Mutating a nanobody against a Microbacterium acylphosphatase

A tryptophan is the only aromatic residue in the site this nanobody addresses on its target, an acylphosphatase from Microbacterium. It lies on a β-sheet where aliphatic side chains mingle with arginines and acidic residues, with a helix to one side.

The target sequence is: MRRVRVVVEGVVQGVGFRWSTARQAERRDVVGWVRNAGADRVEAELEGGSDAVDAVVDWMRQGPTGSRVDDIAIEEIAPTGATAFELRPSV

The starting nanobody (VHH) is: EVQLVESGGGLVQAGESLRLSCAASGSISSLNSAGWYRQPPGKQREGVAAIISSTTIIYAESVKGRFAISKANAKNTVYLQMNSLRPEDTAVYYCKVFHGFTFYWGQGTQVTVSS

Backbone model:
């Protein structure tokens, strides 16, 4: 089990990014959460099998139709044993 | 807080090599996404190389084949090996590190490549 923090920056809000990330995560049995941050960021934590987490991160680098991802970064963190994927309030 | 210290810059002749280091300290448990940016004289800061993950490394086209980014997790340090340097590589080089949903920047190290 592997858990990462992810941030994407760009034109990533108002384009269905959080909903699409949740769909991608659920298809691959990845748990965690996603939220909007500020005006131009989407933040997430993703937990699951290493290949599955990588696949969701790779999808987030592209983003949904209508988005423009200018930058992406990740940080490895300790797994929490989460059981679901959540959409969290904006910060 | 996370502190970044770049080192290894200097004055070199075209065709020579330099190795930049960026040591991260403070409230940081591991070094994952990290990268190098540069600001040439009179120009905007531009990306040079980045480690996004253990499997993904990105380079600017102008440095592919000449520069190599790496990291030493035990030392929380990211490196930039710069080979076959050219005068147009002259810039202040900055490291950038992601931790705790925050981007941290170093103060920069000058690289000057003379003909």
């Amino acid at each position: 089990m592997r858990r990462v923090r992810v941030v994407v920056e760009g034109v990533v809000q108002g384009v269905g990014f959080r909903w699409s990330t949740a769909r991608q995560a659920e298809r691959r049995d990845v748990v965690g959460w996603v939220r909007n941050a500020g005006a131009d960021r989407v933040e997430a934590e993703l937990e699951g099998g290493s290949d599955a987490v990588d696949a969701v991160v790779d999808w987030m680098r592209q983003g949904p139709t209508g988005s423009r991802v200018d930058d992406i970064a990740i940080e490895e963190i300790a797994p929490t044993g989460a059981t679901a994927f959540e959409l969290r309030p904006s910060v | 807080e996370v502190q970044l210290v770049e080192s290894g810059g200097g004055l070199v002749q075209a065709g020579e090599s330099l190795r930049l280091s960026c040591a991260a300290s403070g409230s940081i448990s591991s070094l994952n996404s990290a990268g190098w940016y540069r600001q040439p004289p009179g120009k905007q800061r531009e990306g040079v190389a980045a480690i996004i993950s253990s499997t993904t490394i990105i380079y600017a086209e102008s440095v592919k084949g000449r520069f190599a980014i790496s990291k030493a997790n035990a030392k929380n340090t990211v490196y930039l090996q710069m080979n076959s340097l050219r005068p147009e590589d002259t810039a202040v080089y900055y490291c950038k590190v992601f931790h705790g949903f925050t981007f941290y920047w170093g103060q920069g190290t000058q690289v000057t490549v003379s003909s």

All structures here are computer models, and every effect on binding is predicted from them rather than measured. Numbering runs sequentially along each chain and follows no antibody scheme.

At the start, the binder's CDR1 loop lies along a target strand, with Asn32 against Glu75 and Glu76 and Ser33 hydrogen-bonded to Ile74. Its CDR3 loop places Phe98, Phe101 and Phe103 on the sheet, while Lys96 pairs with target Asp71 and His99 bonds to target Glu75. Each step is compared with the baseline, the best design so far.

The first step, Phe98Lys in CDR3, is expected to hurt badly. The phenylalanine rests on target Arg5, Val7, Ala73, Ile74 and Glu75, and with lysine the nanobody cannot be placed reliably. A charge probably fits poorly over the nonpolar middle of this patch.

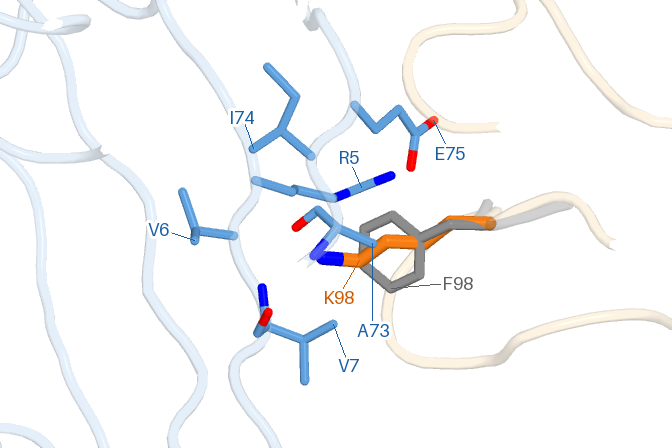
Phe98Lys is overlaid on the earlier pose near target Val7 and Ala73, with the old side chain gray, the new one orange and target residues blue. The close-ups each come from a single predicted structure, whose polar contacts are dashed; the text follows the consensus of the predictions, so the two can differ.

Phe98Val gives a poorer predicted binder. Its pose is also uncertain, but the result suggests that being hydrophobic is not enough, since valine cannot span the surface the ring covers.

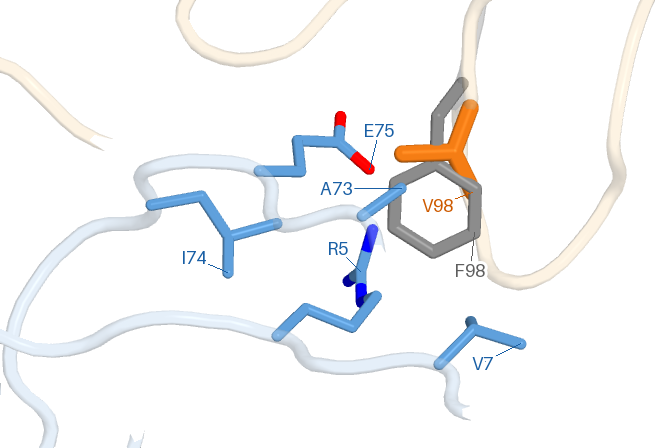
Phe98Val is shown with target Val7, Ala73 and Glu75.

Phe101Leu, further along CDR3, is expected to hurt. The original ring lies against target Arg5, Glu43 and the tryptophan, Trp33, while its backbone bonds to Arg41. No dependable model emerges for leucine, which may miss the flat face that suits tryptophan and arginine neighbours.

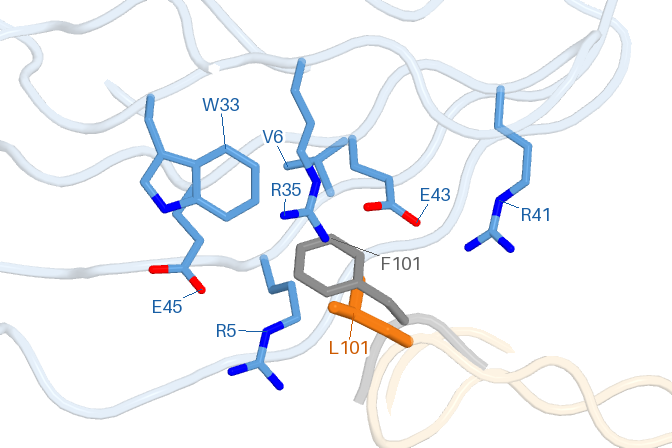
Phe101Leu is shown with target Arg5, Trp33 and Glu43.

Combining Ile52Leu and Thr56Trp in CDR2 with Phe101Lys makes a far poorer predicted binder. In the baseline, Ile52 only grazes target Ile72 and Ile74, and Thr56 hardly reaches target Arg61. Losing the Phe101 ring is a plausible cause, but the variant has no clear pose and the mutations cannot be judged separately.

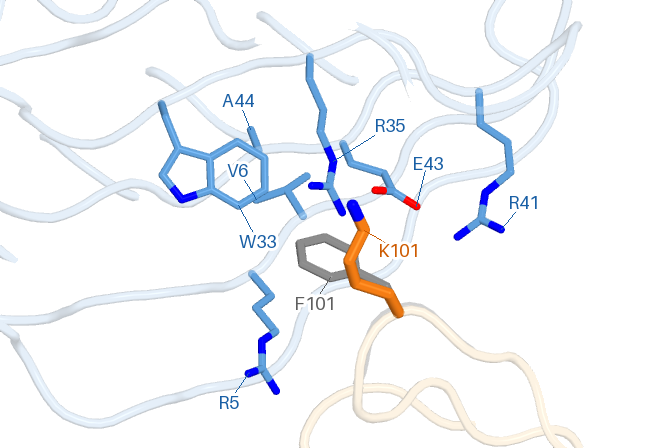
Phe101Lys is overlaid on the earlier pose beside target Arg5, Trp33 and Arg41.

Ser33Phe in CDR1 is expected to hurt. The serine sits close against target Ala73 and Ile74, pairing backbone to backbone with the latter. A bulky ring may prevent that approach, although the variant's placement is too uncertain to show it.

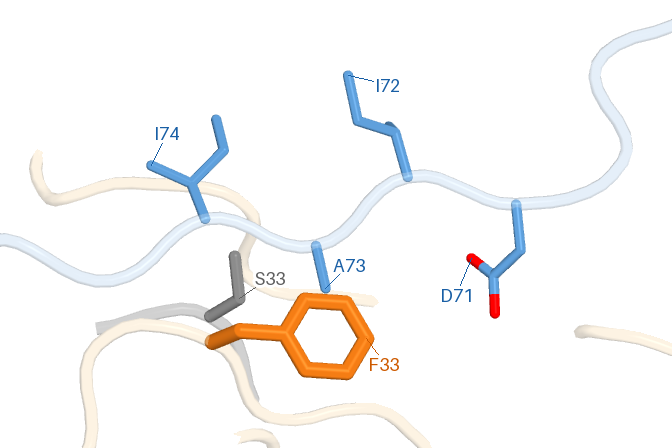
Ser33Phe appears beside the target strand from Asp71 to Ile74.

With Phe101Thr, the nanobody is a much poorer predicted binder. No convincing complex results, and a short polar side chain presumably cannot replace the ring's contact with target Arg5, Trp33 and Glu43.

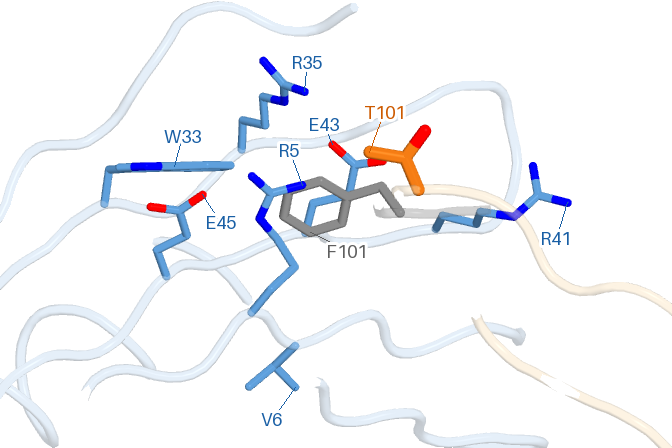
Phe101Thr is drawn among target Arg5, Trp33 and Glu43.

Asn32Gln in CDR1 leaves predicted binding about the same. Both amides touch target Glu75 and Glu76 and bond to the Glu76 backbone. Elsewhere, binder Ser33 loses its bonds to target Ile74, while binder Ile52 gains one and Lys96 and Phe103 reach target Glu9. These shifts may cancel, and the starting design remains the baseline.

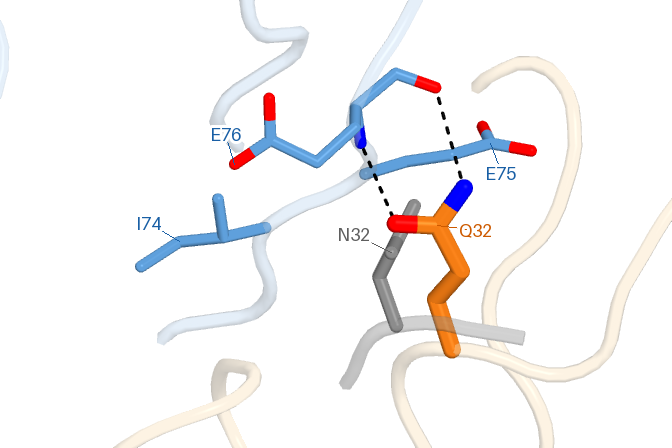
Asn32Gln is shown with target Ile74, Glu75 and Glu76.

Gly100Asp in CDR3 is expected to help. The backbone hydrogen bond to target Glu75 survives, and the new carboxylate forms a salt bridge with target Arg5, which glycine cannot do. Binder Lys96 also gains a bridge to target Glu9. Better charge pairing is the likely benefit, and Asp100 joins the baseline.

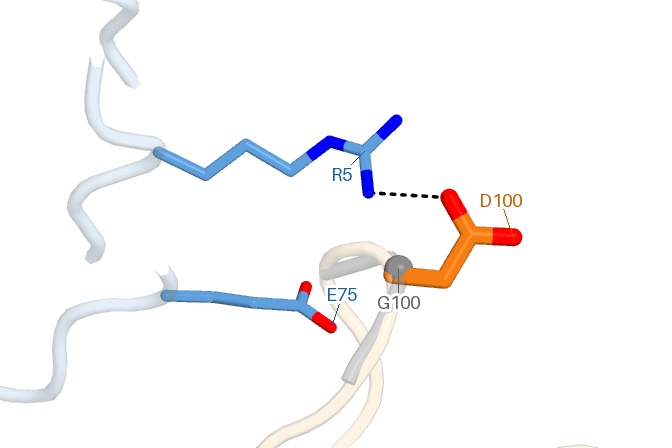
Gly100Asp is shown with target Arg5 and Glu75.

Asn32Gly yields a better predicted binder and is carried forward. Glycine gives up the bond to target Glu76 and merely brushes Ile74 and Glu75. Binder Ile52 shifts from target Ile72 to Ile74 and Phe101 reaches target Val7, while binder Tyr37 and Lys96 lose their links to Asp71 and Glu9, respectively. The contacts alone do not explain the gain, though glycine may let the loop settle more comfortably.

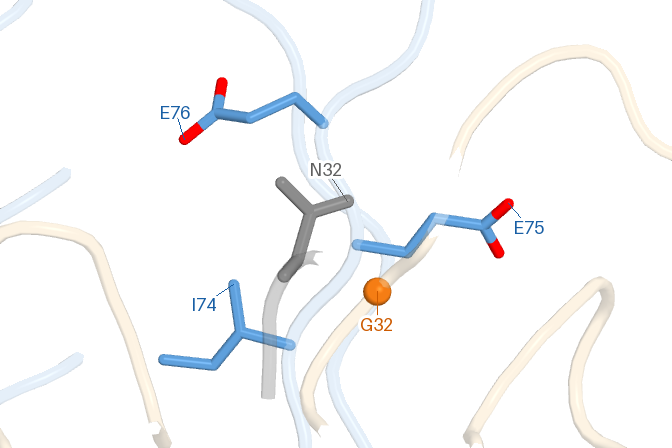
Asn32Gly appears beside target Ile74, Glu75 and Glu76.

Phe101Leu, repeated on this new baseline, is expected to hurt. Leucine keeps target Arg5 and Glu43 and makes a backbone bond to Arg41, but loses Val7, Trp33, Ala44 and Glu45. This supports the idea that the ring's breadth matters.

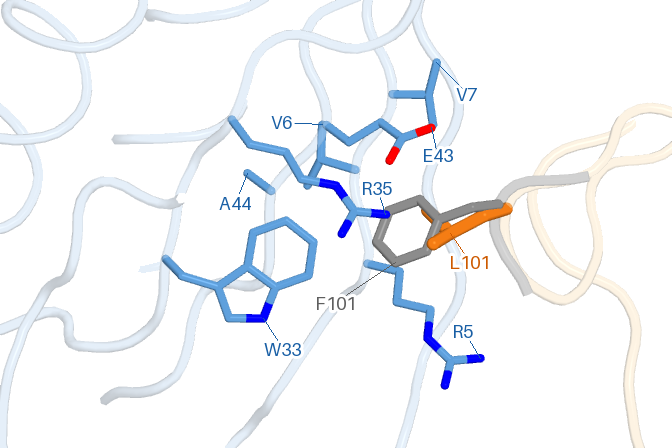
Phe101Leu is drawn with target Arg5, Val7, Trp33 and Glu43.

Thr102Asp in CDR3 makes no appreciable difference to predicted binding. Neither residue holds a lasting contact with the target, so the added charge seems to have no partner. Despite some extra packing by binder Ile52 and Phe98, the mutation is not kept.

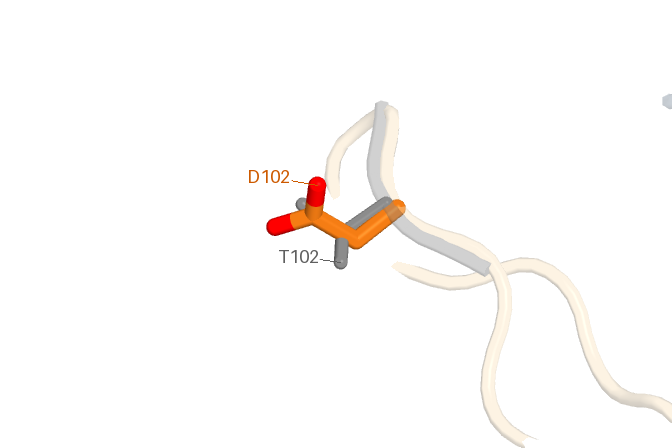
Thr102Asp is shown with no target residue near enough to draw.

Ser33Gly produces a far poorer predicted binder. The backbone pairing with target Ile74 persists, but the additional hydrogen bond to that residue and the packing on Ala73 disappear, and other contacts rearrange. The small serine side chain appears to do real work, and consecutive glycines may also leave the loop too flexible.

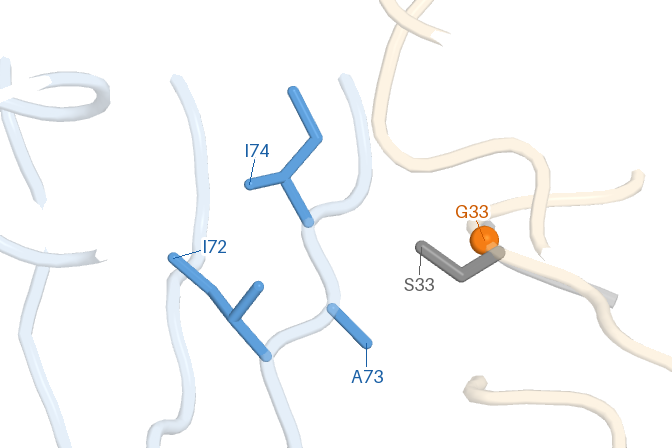
Ser33Gly is shown with target Ile72, Ala73 and Ile74.

Ser33Met is expected to hurt severely. There is no trustworthy pose to inspect, but methionine, like phenylalanine, is probably too large for serine's place against target Ala73 and Ile74.

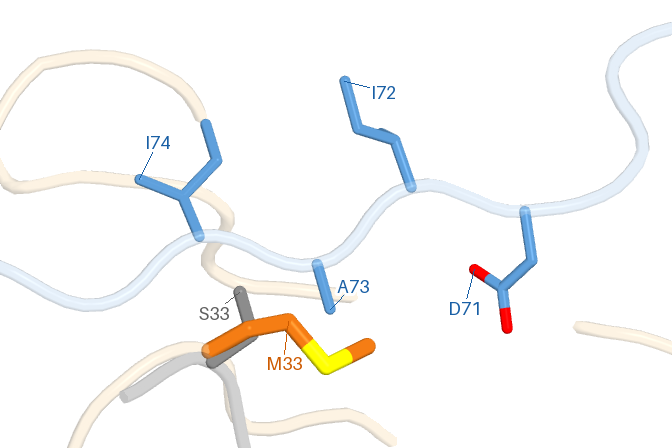
Ser33Met appears alongside target Asp71 through Ile74.

Ile52Lys in CDR2 makes a poorer predicted binder. It trades packing on target Ile74 for a salt bridge with Asp71, while binder Lys96 loses its own bridge to that aspartate and Phe101 loses some packing. The design seems to give up hydrophobic contact merely to change which lysine serves Asp71.

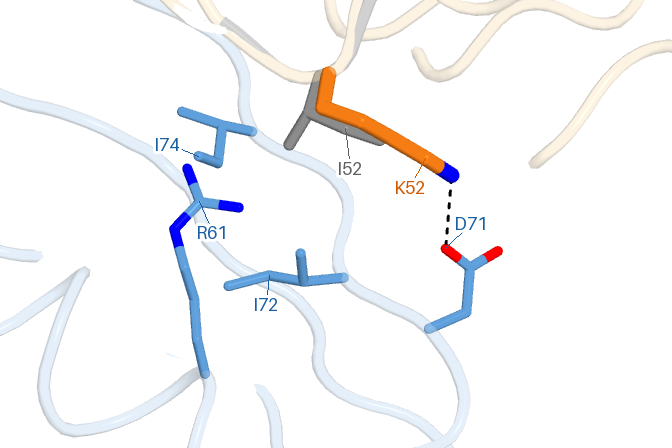
Ile52Lys is drawn with target Asp71, Ile72 and Ile74.

Gly32Arg is expected to hurt greatly. Glycine only skims target Ile74 and Glu75, and the nearby glutamates might seem to invite a positive charge, yet the variant finds no reliable pose. Room or backbone freedom may matter more here than charge.

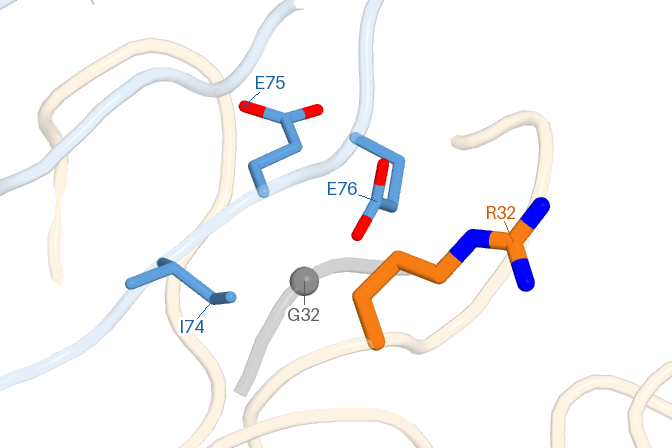
Gly32Arg is shown near target Ile74, Glu75 and Glu76.

Together, Ser30Tyr, Thr56Asp and Phe103Tyr, one in each CDR, give a poorer predicted binder. Tyr30 leans on target Glu76 and Asp56 bridges to target Arg61, where the old residues scarcely touch. Tyr103 keeps target Ala73 and adds Val7 and a hydrogen bond to Asp71. Binder Phe101 loses Val7 and Ala44, but the contacts do not clearly explain the decline or single out a mutation.

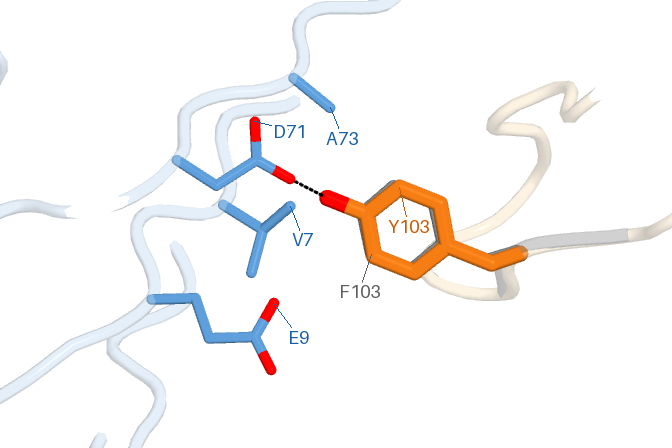
Phe103Tyr is shown with target Val7, Glu9, Asp71 and Ala73.

The combination of Ser33Asn, Ile52Leu and Thr56Ser is expected to hurt a great deal. It alters residues facing target Ala73, Ile74 and Arg61 and leaves the pose unresolved. Earlier steps make binder position 33 a suspect, though this one does not isolate it.

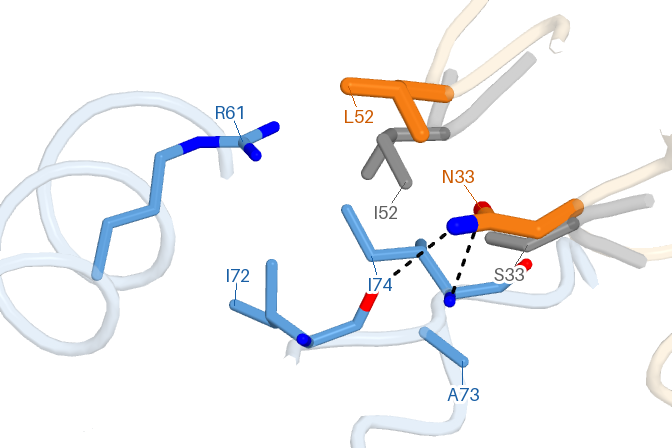
Ser33Asn and Ile52Leu are drawn with target Arg61, Ile72, Ala73 and Ile74.

Ser33Thr with Thr56Ile and Ile58Glu gives a better predicted binder and becomes the baseline. Threonine, still small and bearing a hydroxyl, preserves serine's contacts with target Ala73 and Ile74. In CDR2, Ile56 now rests against Arg61 on the target helix, and Glu58 forms a salt bridge with it from a previously unengaged position. Binder Ile52 adds target Ile72, while Phe101 loses Ala44. Meeting arginine with both packing and opposite charge plausibly helps, but the credit belongs to the set.

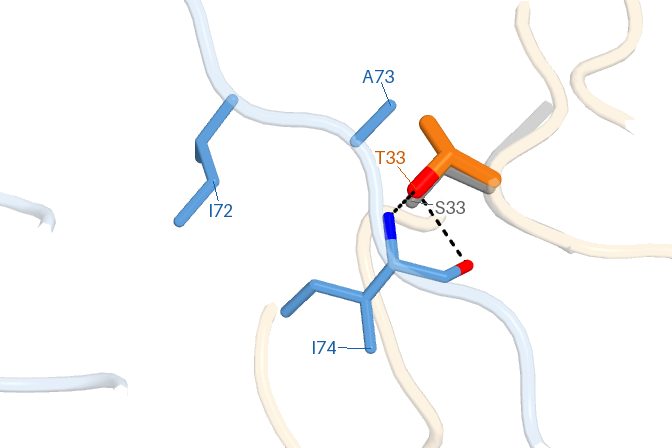
Ser33Thr is shown with target Ile72, Ala73 and Ile74.

This design is the best overall, a far better predicted binder than the start, with a confidently modelled interface. It carries Asn32Gly, Ser33Thr, Thr56Ile, Ile58Glu and Gly100Asp.

Its sequence is: EVQLVESGGGLVQAGESLRLSCAASGSISSLGTAGWYRQPPGKQREGVAAIISSTIIEYAESVKGRFAISKANAKNTVYLQMNSLRPEDTAVYYCKVFHDFTFYWGQGTQVTVSS

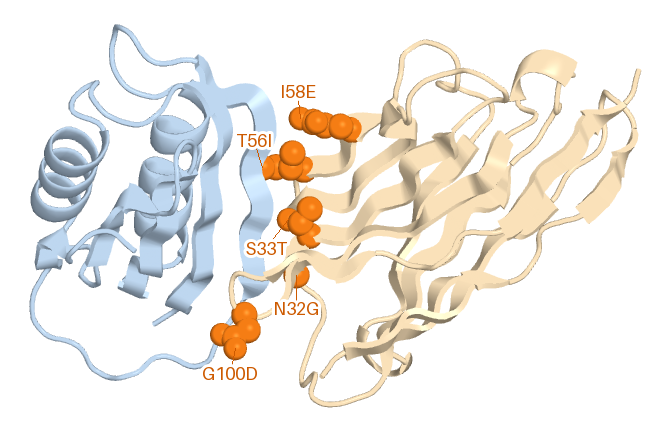
The whole final complex shows the target in pale blue and the binder in pale orange, with side chains that differ from the start as orange spheres.

Against this target, the predictions favor a binder with broad aromatic side chains on the sheet: Phe98 over target Val7 and Ala73, and Phe101 against target Arg5 and Trp33. They favor a small hydroxyl-bearing residue at binder position 33, where the backbone pairs with target Ile74, along with glycine at 32 and a hydrophobic isoleucine at 52. Around that core, they favor Asp100 facing target Arg5 and, as tested together with Thr33, Ile56 and Glu58 facing target Arg61.

They disfavor aliphatic, small polar or charged replacements for those phenylalanines, either bulk or glycine at 33, and positive charge at 32 or 52. An added salt bridge looks most promising when the existing packing and backbone pairing largely stay in place.